Nanobody design against a bacterial SCP2 domain-containing protein

Target, a bacterial SCP2 domain-containing protein: MRDLFTEEWMKTLKQLGSDLPSIDISITCQYEISGAPQGKVRYYIEIEKGKIADAELGKHPSPNCSISTTYKEVSSILQQEKSLAASFMQGNFKIDGEYEKYLLTMSAIRSTKEWLNMQQALMTL

Starting nanobody, numbered sequentially along the chain: QVQLQESGGGLVQPGGSLRLSCAASGDLSSFLMMGWYRQSPGKQRELVATIFSGGRPIHVYSVKGRFTISRENAKNAWYLQMNSLKPEDTGVYYCHAIGRTGRESWGQGTQVTVSS

A model of the two together, with the target as the first chain:
């Protein structure tokens, strides 16, 4: 059985996320995911010039944005059953802080082969 | 429902310039994001440049300094000015937008060929 947002999931995200293409965007994103099998999950990612430089369970001291969503919603986005932008506009993927920068960053990186390969690996853990 | 149409592609020599245009069938205020992607032969479609509604443009590193995205709200259009073109810029260029409903729209593509 595969669970998302485990320590192994974070390690894979960081490892494969270092292969993302370089772009001139950096952002630190805090996530809070409710309704996961392990309960409420908090993790953060640091994106430096388009690459994932760090991904850890827990809280970051100074994120640029904070995301609140559900495990079901994120699972639908990862399975490409729902777009991130649609989820945001419907209020199911709430972003506080620098939400425009977050959306732009995700648009820039999520269409790349490297992201799609990483996403597929994350779904098979 | 919003339709996107590219124009301005063609054949150019290395070092030359082209200006791509994307015409939208609707008001640009209906978009969160507008941009350009390209697909080179044997490669994946990749982001070239994007602009968030009211925000700064973002260009990928390989085209930074050579390409410029801009928009013209009065004409419901956005543009990609491509300077100092290289053979590796050859490919099909697609305009792309994400609407306020989260729906993505793509143009049909326009061929850009940079031939030495």
């Amino acid at each position: 059985m595969r669970d998302l947002f485990t320590e192994e999931w974070m390690k894979t995200l960081k490892q494969l996320g270092s292969d993302l293409p370089s772009i001139d965007i950096s952002i630190t994103c805090q996530y809070e995911i409710s309704g996961a099998p392990q309960g409420k999950v908090r993790y953060y990612i640091e994106i430096e010039k388009g690459k994932i430089a760090d991904a850890e369970l827990g809280k970051h001291p100074s994120p640029n944005c904070s995301i609140s969503t559900t495990y079901k919603e994120v699972s639908s986005i990862l399975q490409q059953e729902k777009s991130l932008a649609a989820s945001f506009m419907q209020g199911n993927f709430k972003i506080d802080g620098e939400y425009e920068k977050y959306l732009l960053t995700m648009s820039a990186i999520r269409s790349t082969k490297e992201w799609l390969n990483m996403q597929q690996a994350l779904m098979t853990l | 429902q919003v339709q996107l149409q590219e124009s301005g592609g063609g054949l150019v020599q290395p070092g030359g310039s082209l200006r791509l245009s994307c015409a939208a069938s609707g008001d640009l205020s209906s978009f969160l994001m507008m941009g350009w992607y390209r697909q080179s032969p044997g490669k994946q479609r990749e982001l070239v440049a994007t602009i968030f509604s009211g925000g700064r443009p973002i260009h990928v590193y390989s085209v930074k300094g050579r390409f410029t995205i801009s928009r013209e709200n009065a004409k419901n259009a956005w543009y990609l000015q491509m300077n100092s073109l290289k053979p590796e810029d050859t490919g099909v260029y697609y305009c792309h937008a994400i609407g306020r409903t989260g729906r993505e729209s793509w143009g049909q593509g326009t061929q850009v060929t940079v031939s030495s």

All structures and binding effects described here were computed, not measured.

1. The binder with R56E+T101E was a weaker predicted hit than the starting design, which was kept. Arg56 in CDR2 had only grazed the target's Leu104, and Thr101 in CDR3 had brushed the target's Ala86 and Met89. The variant could not be placed reliably, so it offered no new contacts to inspect. Two added carboxylates may have been unwelcome at a site that already carried several acidic residues.

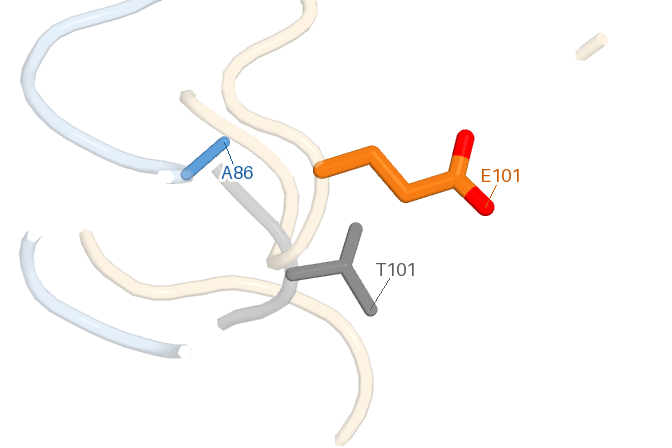
T101E near the target's Ala86, with the old side chain in gray, the new one in orange and the target in blue. Dashes in these pictures mark polar contacts in a single prediction; the description keeps to bonds found in a majority of the models.

2. G54S was evaluated for its effect on binding, and the prediction was strongly favorable. Gly54 in CDR2 had made no consistent contact, whereas the serine hydrogen-bonded to the target's Glu100. The binder's Arg56 also settled against Glu100 and gained a salt bridge to the target's Glu98. This polar cluster apparently outweighed two framework losses: the hydrogen bond from Tyr37 to the backbone of the target's Ser107, and the packing of Gln44 against the target's Thr112. G54S was carried forward.

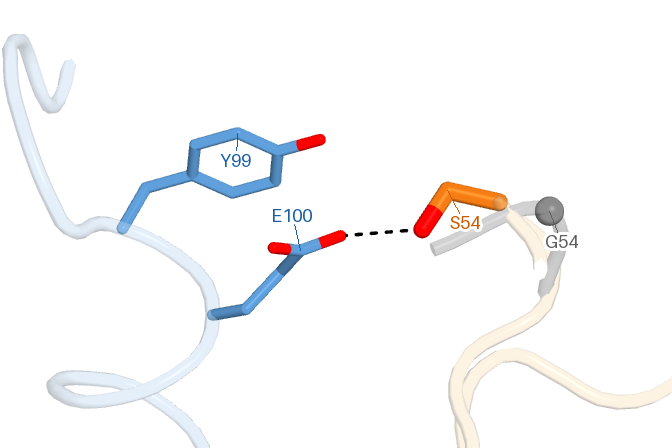
G54S with the target's Tyr99 and Glu100, the old binder laid onto the new pose.

3. As for I98D+T101N, the binder was predicted to bind worse than the best design so far. In CDR3, Ile98 had skimmed the target's Ala85 and Ser107; Asp98 rested against Ala85 and formed a salt bridge with the target's Arg110, while Asn101 lost the threonine's faint contacts. The binder's Leu32 and Gln44 gained packing, but Phe52 left the target's Leu104 and Arg56 lost the target's Glu98. The gains probably did not repay this loosening of CDR2.

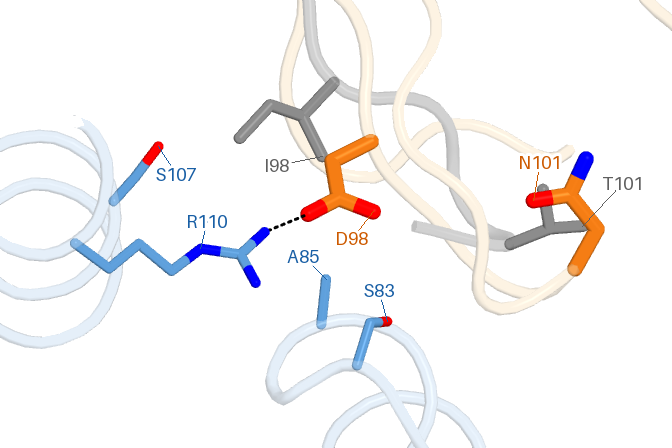
I98D+T101N with the target's Ser83, Ala85, Ser107 and Arg110.

4. The M33F+F52R form was predicted to grip the target far less tightly. Met33 in CDR1 had lain against the target's Leu103 and Leu104, and Phe52 in CDR2 against its Glu100 and Leu104. No dependable pose emerged for the variant. A rigid ring replacing flexible methionine could have crowded the leucines, and arginine would have brought a charge to a greasy surface, but the two effects could not be separated.

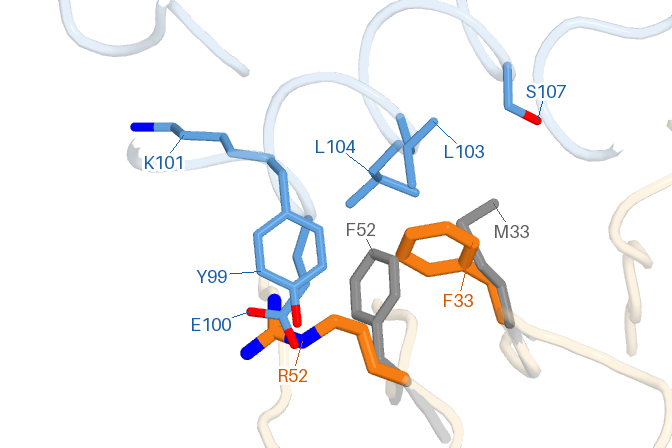
M33F+F52R laid onto the earlier design's pose, with target residues including Glu100, Leu103 and Leu104.

5. With R56S+I98V in place, the binder was expected to hold the target more loosely. Arg56 had formed salt bridges with the target's Glu98 and Glu100, whereas the short, neutral serine managed only a hydrogen bond to Glu100. Val98 stayed in marginal contact with the target's Ala85. The lost charge pairing seemed the likelier cause, although neither replacement was tried alone.

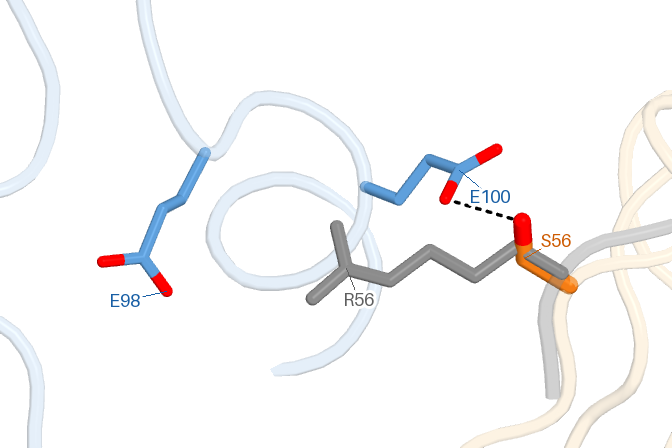
R56S with the target's Glu98 and Glu100.

6. The binder with G102K was a much weaker predicted hit than the best design so far. Gly102 in CDR3 had sat just within reach of the target's Ser83 and Ala85, and with lysine there the binder found no convincing placement. There may have been no room for a side chain, or the loop may have needed the backbone freedom of glycine.

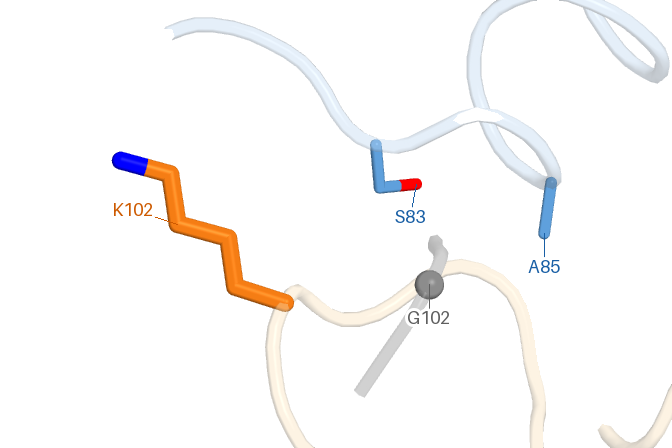
G102K laid onto the earlier design's pose, with the target's Ser83 and Ala85.

7. F52V+R100Q was assessed for binding, and the computed effect was about neutral. Val52 still met the target's Glu100 and Leu104, while Gln100 in CDR3 only brushed the target's Met89, where arginine had packed. The pose shifted: the binder's Leu32 gained the target's Phe88 and Leu103, and its Ser53 hydrogen-bonded to Glu100. In exchange, the binder's Leu47 and Thr50 left Leu104, and Gln44 lost its bond to the target's Glu114. These changes seemed to cancel, and the pair was not kept.

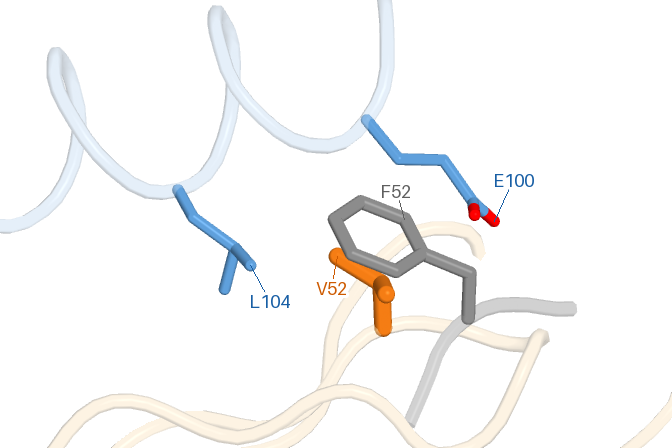
F52V with the target's Glu100 and Leu104.

8. As for F52L alone, predicted binding ended up far worse. Leucine kept the phenylalanine's contact with the target's Glu100 but not with its Leu104. The binder also lost the Arg56 salt bridge to the target's Glu98 and a backbone hydrogen bond from Tyr61 to the target's Asp24, despite gains at its Tyr37 and Gln44. Since the smaller valine had been tolerated alongside R100Q, the trouble probably lay in leucine's shape more than its size.

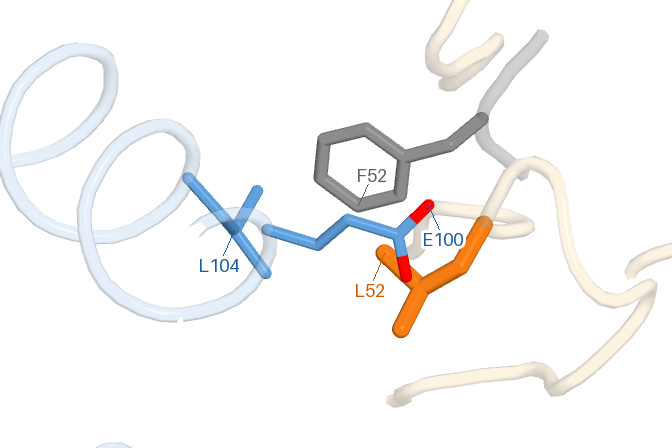
F52L with the target's Glu100 and Leu104.

9. The H96L+G102N form had a far weaker modelled grip. Both CDR3 positions had been peripheral, His96 near the target's Ser107 and Gly102 near its Ser83 and Ala85. The variant took a different pose, with Leu96 against the target's Met89 and Asn102 against its Lys94. This again suggested that the earlier arrangement needed Gly102, though H96L may have contributed.

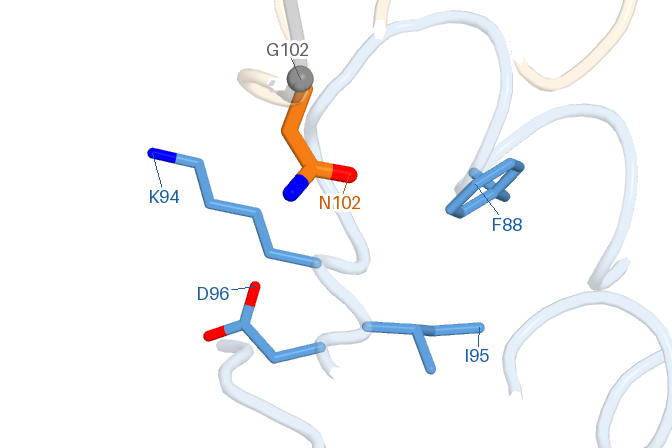
G102N with the target's Phe88, Lys94, Ile95 and Asp96, the old binder laid onto the new pose.

10. Once R100K+T101S was introduced, the binder was predicted to bind more tightly. Lys100 lay against the target's Met89 as arginine had, keeping a positive charge on a long aliphatic stem. Ser101 grazed the target's Ala86, where threonine had also brushed its Ser83. Such similar contacts did not explain the gain. Both replacements joined G54S in the best design so far.

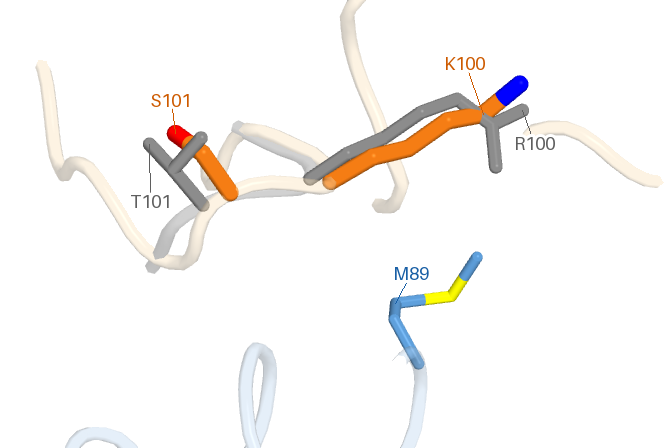
R100K+T101S with the target's Met89.

11. The updated binder with F52L was a far weaker predicted hit. Leu52 again held the target's Glu100 and let go of its Leu104. The binder's Arg56 lost the target's Glu98, and its Ile58 lost the target's Lys101. As in round 8, a change at this one position appeared to unsettle its CDR2 neighbors.

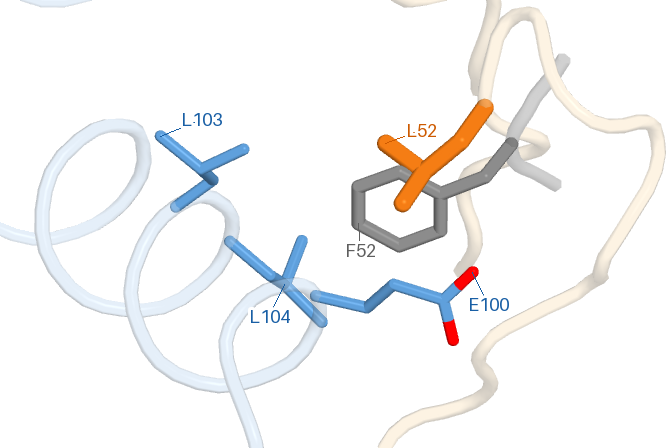
F52L with the target's Glu100, Leu103 and Leu104.

12. F52L+I58L was evaluated next, and the binding prediction was strongly unfavorable. In a shifted pose, Leu52 reached both Glu100 and Leu104 of the target. Position 58 in CDR2 kept Leu104 but traded the target's Glu100 and Lys101 for its Ile25 and Ala108. The binder's Arg56 and Lys64 gained contacts, but Leu47 left Leu104 and Gln44 lost its hydrogen bonds to the target's Lys113 and Glu114. Reaching Leu104 was evidently not enough to rescue Leu52.

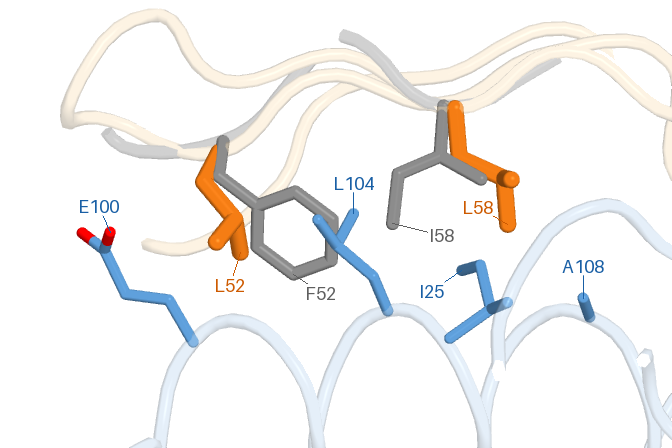
F52L+I58L with the target's Ile25, Glu100, Leu104 and Ala108, the old binder laid onto the new pose.

13. As for T50F+R56K, the binder came out far worse in computed binding. Thr50 in CDR2 had sat against the target's Leu104, and Arg56 had bridged the target's Glu98 and Glu100. The variant's pose was too uncertain to read. Phenylalanine may have overfilled the threonine's space, and lysine, though still positive, may have spanned two carboxylates less well than a guanidinium group.

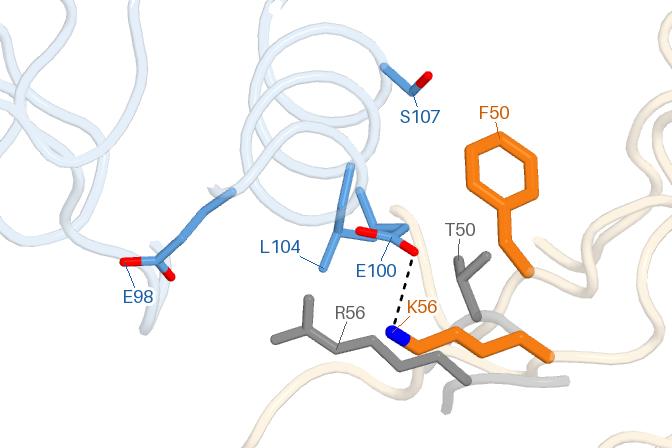
T50F+R56K with the target's Glu98, Glu100, Leu104 and Ser107.

14. The F52L+I98V form was predicted to hold the target far less tightly. Phe52 had rested on the target's Glu100 and Leu104, while Ile98 had only skimmed its Ala85 and Ser107. No trustworthy placement was found. F52L alone had already been very costly, so this said little about Val98 except that it offered no rescue.

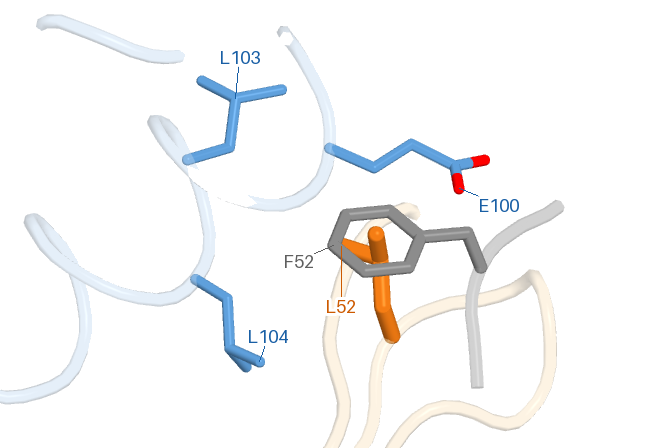
F52L beside the target's Glu100, Leu103 and Leu104.

15. With G99P in place, the binder was expected to bind much more loosely. Gly99 in CDR3 had lightly touched the target's Ala85. The variant adopted a different pose, in which the Pro99 backbone hydrogen-bonded to the target's Gln90. Proline restricts the backbone and may have excluded the earlier loop shape. It was not kept.

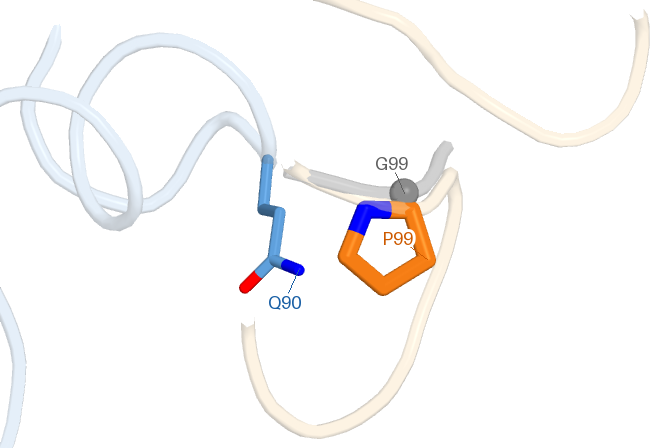
G99P with the target's Gln90, the old binder laid onto the new pose.

The best design overall came from round 10 and carried G54S+R100K+T101S. It was predicted to bind far better than the starting nanobody, with moderate confidence in the modelled interface.

Final sequence: QVQLQESGGGLVQPGGSLRLSCAASGDLSSFLMMGWYRQSPGKQRELVATIFSSGRPIHVYSVKGRFTISRENAKNAWYLQMNSLKPEDTGVYYCHAIGKSGRESWGQGTQVTVSS

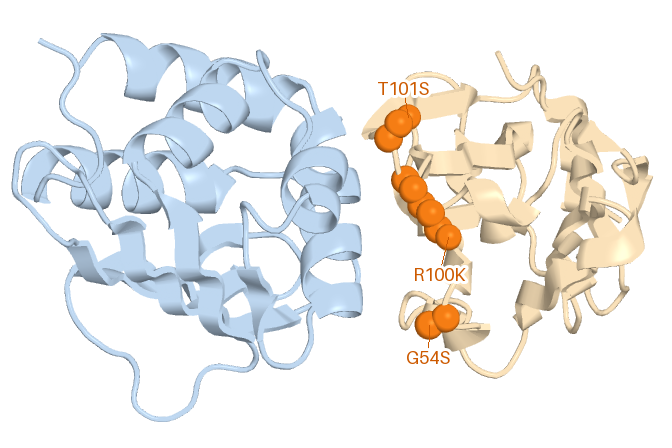
The final complex, with the target in pale blue, the binder in pale orange and the side chains changed from the start as orange spheres.

The predictions favored a binder whose CDR2 served both the target's acidic pair, Glu98 and Glu100, and the hydrophobic surface around its Leu104. For the acids, that meant a small hydrogen-bond donor at binder position 54, the only gain traced to a single replacement, and arginine at 56. For Leu104, it meant Phe52 flanked by compact Thr50 and by aliphatic Ile58 and framework Leu47. The binder's Leu32 and Lys100 covered the target's Met89, and its Met33 met the target's Leu103. In the framework, Gln44 engaged the target's Thr112 to Glu114, and Val60 to Ser62 engaged its Asp24, though these positions were never varied.

In CDR3, the predictions favored Lys100 together with Ser101, and glycine at 99 and 102. The clearest things to avoid were leucine at 52, proline at 99 and lysine at 102. Losing Arg56, enlarging positions 33 or 50, and adding acidic side chains also fared poorly, but only paired replacements supported those warnings.